The target is a nucleotidyltransferase family protein from Paenibacillus.

Target sequence: MASQDGELQLRLIHTLSQSPILNALFTAAQSLEPLPYYIGAGCLVQTVWNELTGRPLNYGISDIDIIYFNDNDLSYAAENKVVERAKTLFSHLPFPVDIKNQARVHLWYQDKFGIELRPYSSLEDAINSWPTTATCLGARLNSDHRWQIYAPYGLEDLFGLIVRPNKALIDEGIYYSKTHKWSRKWPELHIASW

Starting nanobody, numbered sequentially rather than by an antibody scheme: QVQLQESGGGLVQPGSSLRLSCAASGFSFSGHVMHWVRQAPGKGPEWVSSISADGSKTNYATSVKGRFSISRDNPSKTLYLQMNSLRPEDSAVYYCAALDIKRVGYLVTIKLYRGQGTQVTVSS

Computed backbone of the complex, before any changes:
Amino acid sequence: MASQDGELQLRLIHTLSQSPILNALFTAAQSLEPLPYYIGAGCLVQTVWNELTGRPLNYGISDIDIIYFNDNDLSYAAENKVVERAKTLFSHLPFPVDIKNQARVHLWYQDKFGIELRPYSSLEDAINSWPTTATCLGARLNSDHRWQIYAPYGLEDLFGLIVRPNKALIDEGIYYSKTHKWSRKWPELHIASW
Amino acid sequence: QVQLQESGGGLVQPGSSLRLSCAASGFSFSGHVMHWVRQAPGKGPEWVSSISADGSKTNYATSVKGRFSISRDNPSKTLYLQMNSLRPEDSAVYYCAALDIKRVGYLVTIKLYRGQGTQVTVSS
Repeated sequence: MASQDGELQLRLIHTLSQSPILNALFTAAQSLEPLPYYIGAGCLVQTVWNELTGRPLNYGISDIDIIYFNDNDLSYAAENKVVERAKTLFSHLPFPVDIKNQARVHLWYQDKFGIELRPYSSLEDAINSWPTTATCLGARLNSDHRWQIYAPYGLEDLFGLIVRPNKALIDEGIYYSKTHKWSRKWPELHIASW
Repeated sequence: QVQLQESGGGLVQPGSSLRLSCAASGFSFSGHVMHWVRQAPGKGPEWVSSISADGSKTNYATSVKGRFSISRDNPSKTLYLQMNSLRPEDSAVYYCAALDIKRVGYLVTIKLYRGQGTQVTVSS
């Protein structure tokens, strides 16, 4: 009901905007334009959980993930040039920034997680497969001051402190490994069963 | 060029009433859903209420339902929040807000407009 009024989007924007670290991140990330990119869910979701549970906004955040999409050059060298540029762009931030070309994830995903992955066709295709409905989330603040928020399962689980599996690319073991780690930091989370 | 200016806040005792106003200019006020949002010190923002563009549908946060009433006057481009039976936990800076929202599939593009806010303090 309330999601069609823009309530949760407004609430997300306000929560993210209160973080000086995220403000700096969103502003610096504008220099990645015109590459398609999103700030990945981790730091966004954890900032919201912190606000909802009365913790400092940066509590439990250890790194920042950025995703971009360039299927014109899948080489490690091309991605490494973007990684080196990101080191300069984000050098003022207190967290490491990890930036990955989603067009090349299939080239390394099976070795790391034991699950075969078809090539992604877009950033949105990648986000659709992320481990939980609450963490299927990407955001950016464009240089024209518009927010772009991609959330294929909505924002209700996030603001409800509900962690619900998205079984597209993970198995039960990976799900409970991730959710166990999160529950130690945010015991208020309601972890839905696999 | 979009301007939203809240007024009507103040210091009041528990059980009192206040009426907040928000004067709008620089956009199609009658074409937008309008919102009230509040933020207490040390807390994140809290959505309070919304009202449809024509004023026919209203929504309220559970914490204020039955005590607060949102309204609008489209000819004067003014949004209102009537706050009755005020409690200490209602103390906050109150903002009016509008969103320009474009939806393409699951991607939402948003331009946020918000005023400077008006302080409401409820204490004995």

Nothing here is measured in a lab: the structures are computed, and each effect is judged by how a prediction model rates the interface.

What does Y106R, in the binder's CDR3, do to the starting design? Predicted affinity is about the same, so the start remains the incumbent, the best design so far. Like tyrosine, arginine lies against the target's Y150 and P152, which suggests that the ring is dispensable. It adds a hydrogen bond to the P152 backbone, while binder T109 loses its bond to target Q148.

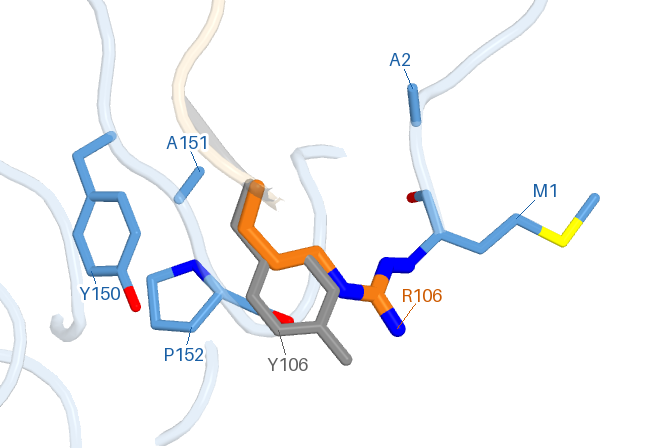
Y106R, with the old side chain in gray, the new one in orange, and target residues including Y150, A151 and P152 in blue. Dashes in these pictures mark polar contacts in a single prediction; the description keeps to bonds found in a majority of the models.

How do the CDR3 mutations I101S and I110K fare together? Predicted affinity is far lower. In the incumbent, I101 only grazes the target's G6, whereas I110 rests on target Q9 and I13 and shares a backbone hydrogen bond with W147. A charge beside the nonpolar I13 could be costly, but the design cannot be placed reliably on the target, and neither mutation is tested alone.

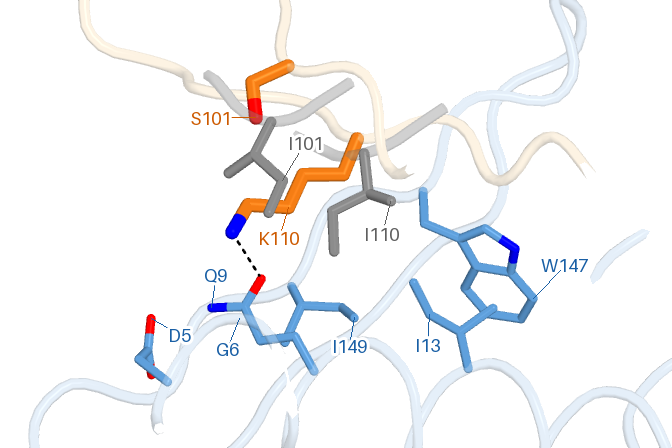
I101S and I110K, shown with target residues G6, Q9, I13 and W147.

What happens when L112F puts an aromatic ring late in CDR3? The predicted effect is neutral, and leucine stays. Where leucine only skims the target's L10, I13 and H14, phenylalanine settles against L10, I13 and W147. The binder also shifts: its R103 gains a salt bridge to target D5, while its H35 leaves target L10. These gains and losses may cancel.

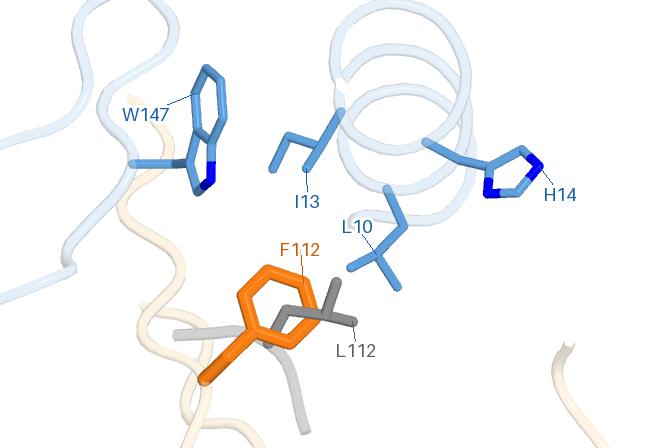
L112F among target residues L10, I13, H14 and W147.

What comes of pairing R103W with Y106V in CDR3? The pair is predicted to diminish binding sharply. Beforehand, R103 lightly touches the target's S3, Q4 and Q9, and Y106 lies on its Y150 and P152. Valine may be too short for that surface, or tryptophan may suit the polar neighbors poorly, but no dependable model of the complex is available to say.

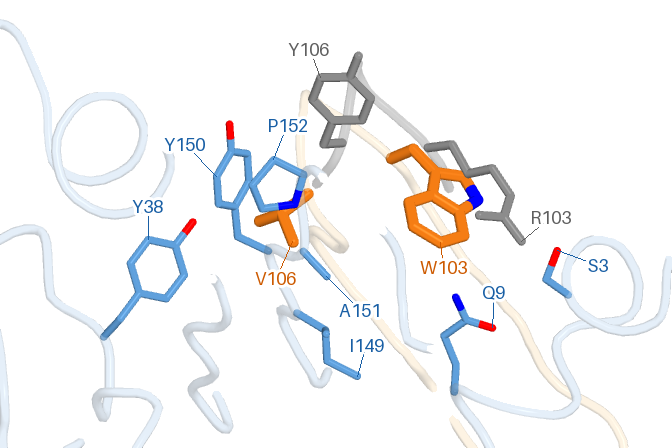
R103W and Y106V laid onto the earlier design's pose, with target residues S3, Q9, Y150 and P152.

Does I110M, which swaps a branched side chain for a flexible one, make a difference? Predicted affinity hardly moves, and isoleucine is kept. Methionine preserves the contacts with target Q9 and I13 and the backbone bond to W147, and also reaches L10. Elsewhere, binder N59 gains a hydrogen bond to target E7 as binder T109 loses its bond to Q148. The site seems to accept another nonpolar chain of similar size.

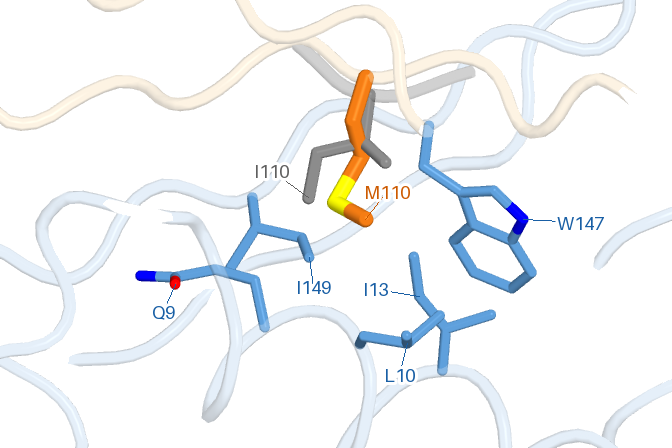
I110M beside target residues Q9, L10, I13 and W147.

What about V33A in CDR1 together with T58S in CDR2? Predicted affinity is higher, and this design becomes the incumbent. Neither old residue has a lasting contact with the target; afterwards, A33 just brushes target S3 and Q4, and S58 still has none. The gains appear at target E7, which now meets binder S50 and N59 and hydrogen-bonds to the latter. Smaller side chains may let this face settle closer, though the credit belongs to the pair.

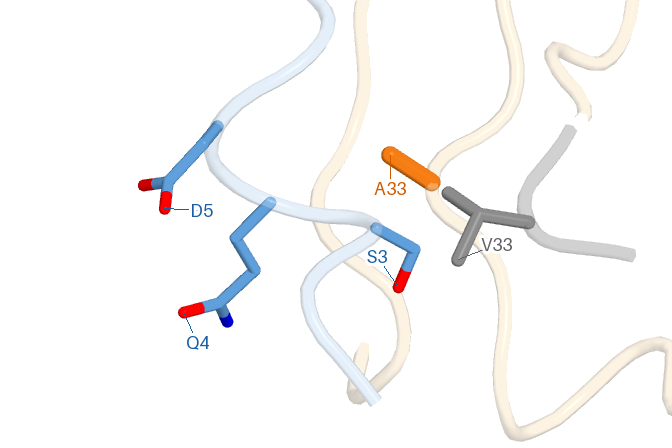
V33A near target residues S3, Q4 and D5.

How does the polar mutation A33N compare with the new incumbent? Its predicted effect is negative, so alanine stays. Asparagine turns a light touch into a hydrogen bond with the backbone of target D5, but binder S50 comes away from target E7. Staying small may matter more at this position than making a bond.

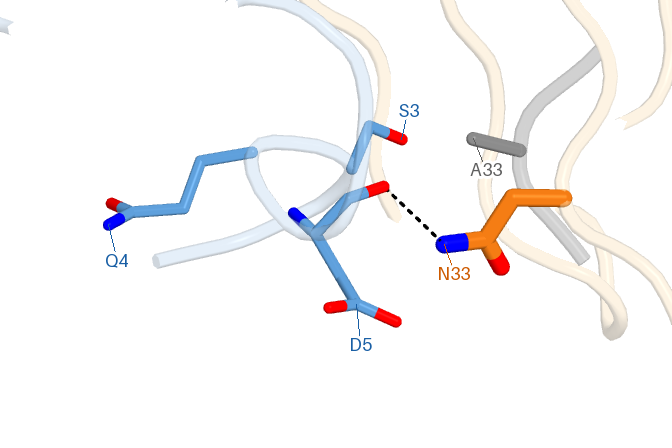
A33N with the target's S3, Q4 and D5.

What follows from L107F in CDR3? Predicted affinity is much lower. Leucine fits against the target's Y38, Q148 and Y150, all on strands. Phenylalanine keeps Q148 and Y150 but loses Y38, and binder T109 gives up both its packing and its hydrogen bond with Q148. A flat, rigid ring apparently fits this surface less well than leucine, although both are hydrophobic.

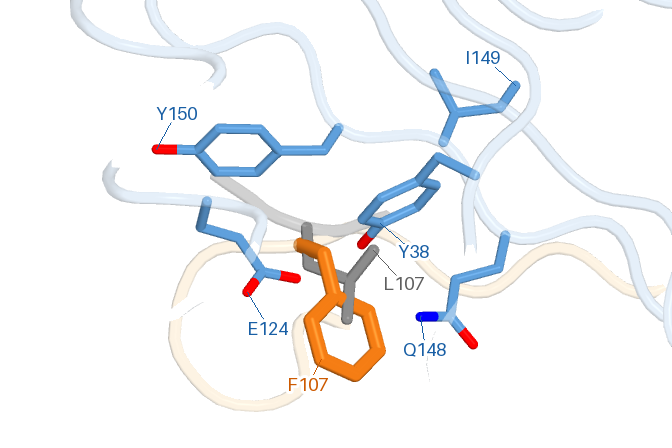
L107F and target residues Y38, Q148 and Y150.

What does I101R, which adds a positive charge to CDR3, bring? It is predicted to boost binding, and it joins V33A and T58S in the incumbent. Isoleucine scarcely reaches target G6, whereas arginine lies along D5 and G6 and hydrogen-bonds to the backbone of Q4. Its length and polar tip probably suit this stretch of the target. The acidic D5 may also favor the charge, although no salt bridge is seen.

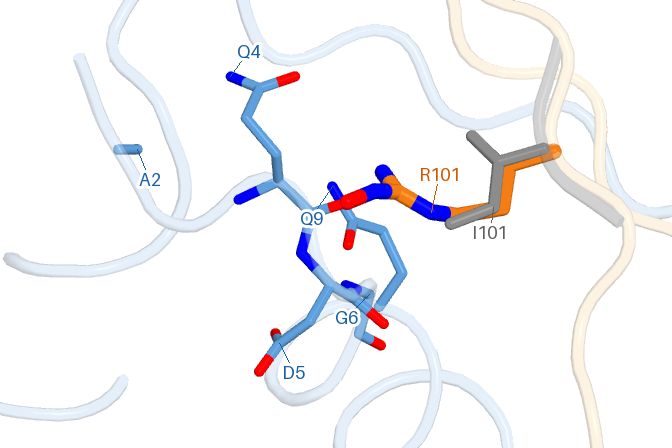
I101R alongside target residues Q4, D5, G6 and Q9.

How does the interface respond to a larger side chain in I110W? Predicted affinity is lower. Tryptophan retains target Q9 and the backbone bond to W147, but trades I13 for G6 and I149. Binder D100 gains a salt bridge to target R146, yet binder R101 loses its hold on Q4 and G6, and binder Y106 leaves Y150. The bulk seems to disturb contacts well beyond its own site.

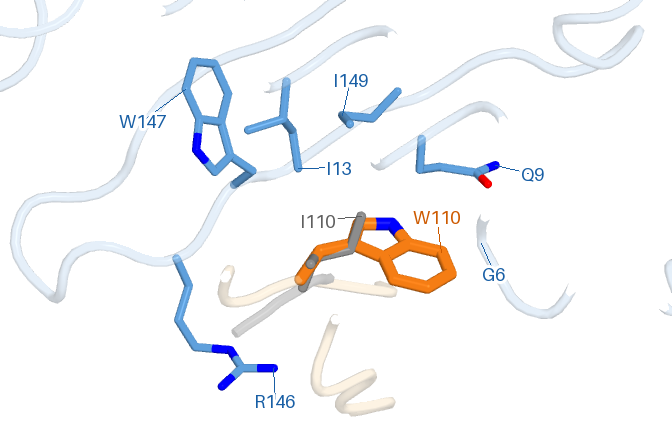
I110W among the target's G6, Q9, I13, W147 and I149.

What results from S50M in CDR2 combined with I110P? The predicted effect is strongly negative, and the binder's placement becomes uncertain. In the incumbent, S50 sits against target E7, and I110 pairs its backbone with target W147. Proline lacks an amide hydrogen and could disrupt that pairing, while methionine could crowd E7. Either or both may be responsible.

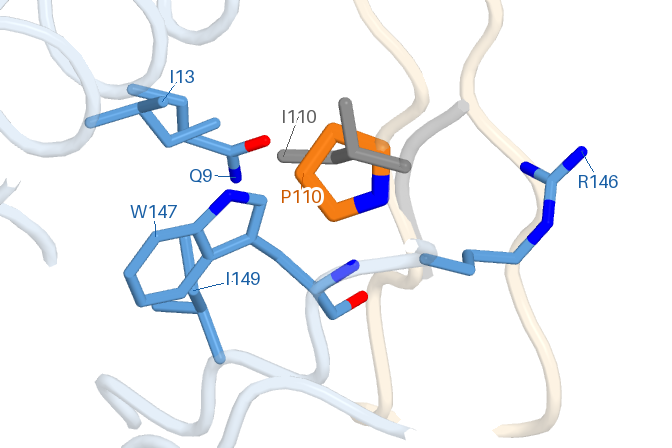
I110P with target residues Q9, I13 and W147.

Does G31D, which places an acid in CDR1, change anything? Predicted affinity is higher, and the mutation is carried forward. Neither glycine nor aspartate is in steady touch with the target, so the contacts do not explain the gain. An effect on loop shape or long-range electrostatics is possible, but only a guess.

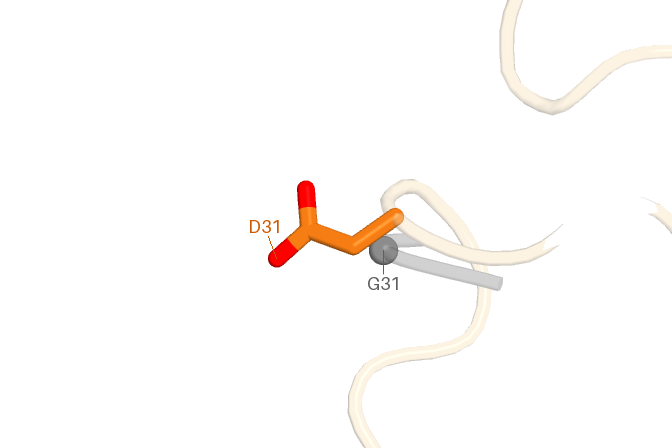
G31D, with no target residue close enough to draw.

How do S50G and Y106F, each of which removes a hydroxyl, work together? They are predicted to diminish binding greatly. Glycine loses serine's contact with target E7. Phenylalanine stays on target Y150 and P152, but lacks the backbone hydrogen bond that Y106 makes to A151 in the incumbent. Binder A33 also parts from target D5, and binder P45 from S17 and Q18. The losses are widespread and cannot be assigned to either mutation.

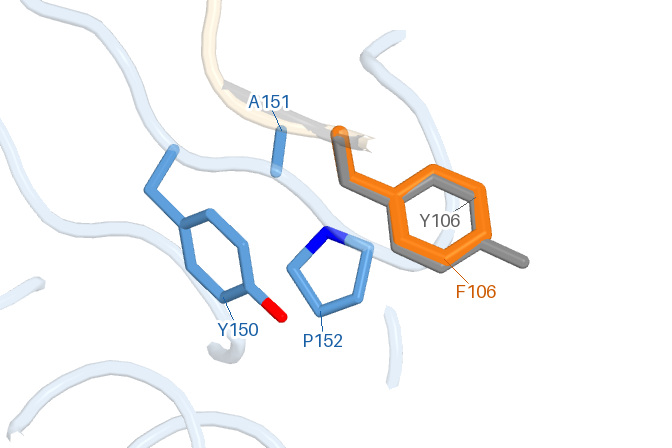
Y106F next to target residues Y150, A151 and P152.

And what of Y106L on its own? Predicted affinity is essentially unchanged, so the incumbent keeps tyrosine. Leucine still covers the target's Y150 and P152, though the backbone bond to A151 disappears. Taken with Y106R, this suggests that a side chain long enough to lie on this surface can serve, and that neither the ring nor that bond is essential.

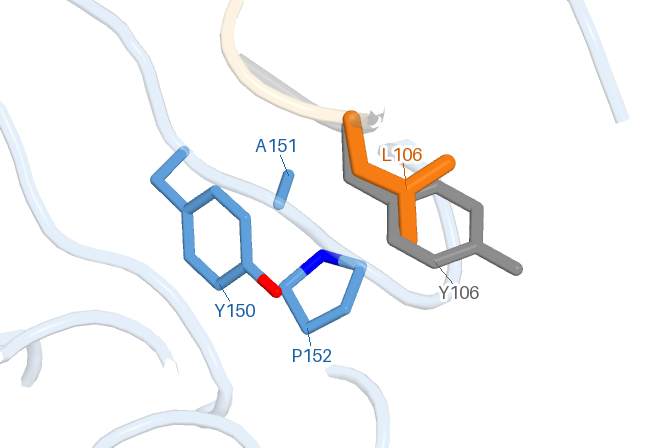
Y106L against the target's Y150, A151 and P152.

What if I110Y and L112F bring two rings into CDR3 at once? Predicted affinity is far lower. Tyrosine keeps target Q9 and the W147 backbone bond but, like tryptophan, exchanges I13 for I149. Phenylalanine adds target L10 to leucine's contact with H14, while the binder's framework P45 loses target S17 and Q18, and its W47 loses L10. Since L112F alone is neutral in the starting design, suspicion falls on I110Y or on the two rings crowding each other.

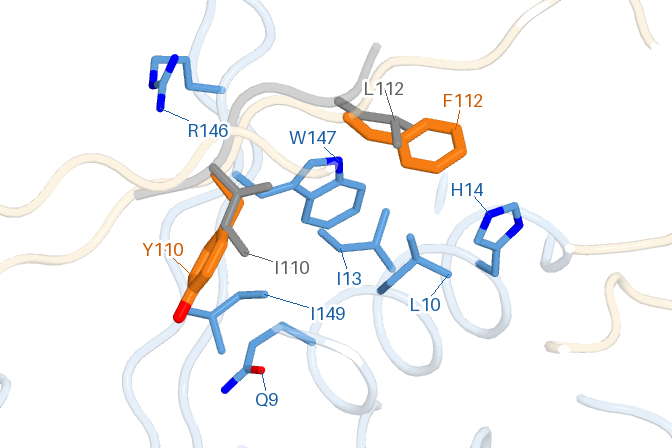
I110Y and L112F with target residues Q9, L10, I13, H14 and I149.

Where does L107W land against the incumbent? The predicted effect is large and negative. Tryptophan keeps target Q148 and Y150 and reaches E124 and I149, but gives up leucine's contact with Y38. As with L107F, binder T109 detaches from target Q148, and here binder Y106 also loses its backbone bond to A151. Both rings seem to unsettle the way CDR3 lies along the target strand.

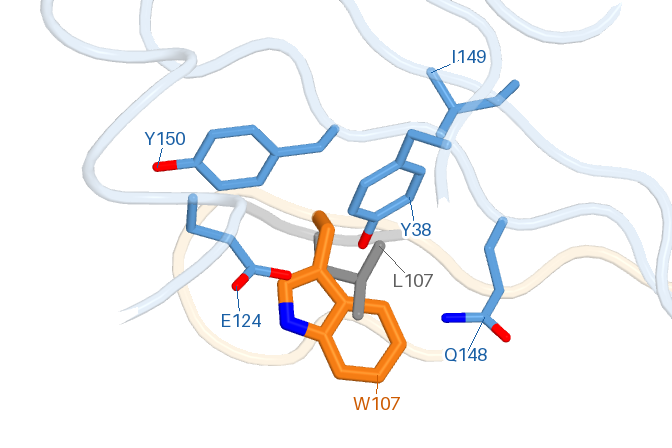
L107W among target residues Y38, E124, Q148, I149 and Y150.

What is the effect of L112Y? It is predicted to diminish binding, and leucine stays. Leucine rests on target H14; tyrosine does too, while also hydrogen-bonding to it and touching L10. These added contacts do not account for the decline. Because phenylalanine is tolerated in the starting design, the cost may lie in stripping water from the hydroxyl.

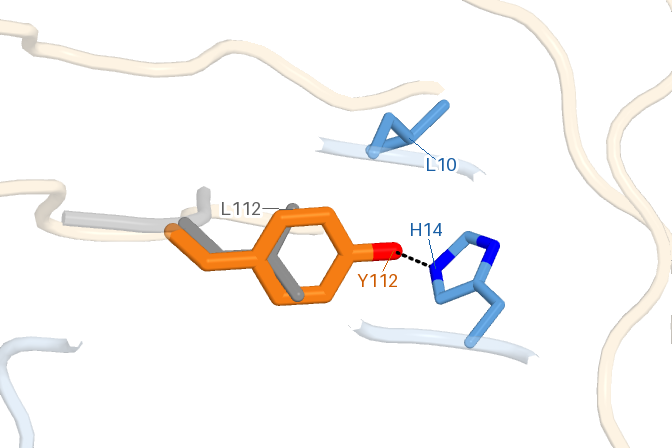
L112Y beside target residues L10 and H14.

The best design overall carries G31D, V33A, T58S and I101R, and its predicted affinity is far higher than that of the start: QVQLQESGGGLVQPGSSLRLSCAASGFSFSDHAMHWVRQAPGKGPEWVSSISADGSKSNYATSVKGRFSISRDNPSKTLYLQMNSLRPEDSAVYYCAALDRKRVGYLVTIKLYRGQGTQVTVSS

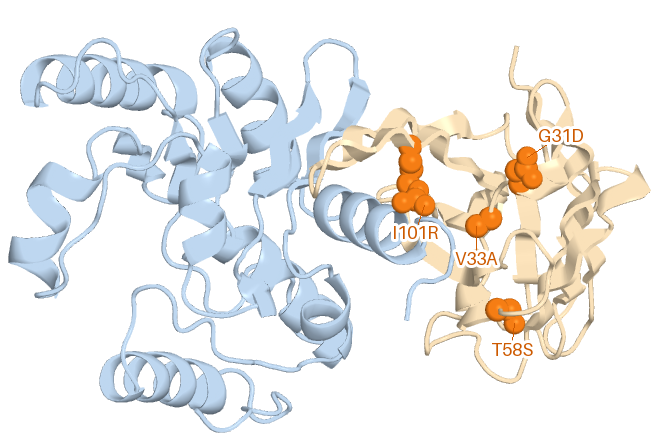
The whole final complex, with the target in pale blue, the binder in pale orange, and side chains that differ from the start as orange spheres.

The predictions favor a binder whose CDR3 runs along a target strand, with the backbones of binder V108 and I110 bonded to target I149 and W147. They favor leucine at binder position 107, against target Y38, Q148 and Y150, and a medium-sized nonpolar residue at 110, isoleucine or methionine, against Q9 and I13. Position 106 accepts tyrosine, leucine or arginine, and 112 accepts leucine or phenylalanine.

The binder's H35, V37, P45, W47 and L99, none of them varied here, cover the target helix from E7 to Q18, with binder S50 and N59 meeting E7. Around this face, the predictions prefer arginine at 101 beside target D5 and G6, alanine at 33 together with serine at 58, and aspartate at 31. They argue against aromatic rings at 107 or 110, asparagine at 33 and tyrosine at 112. Lysine or proline at 110 and replacements for S50 also look risky, though that evidence comes only from paired mutations.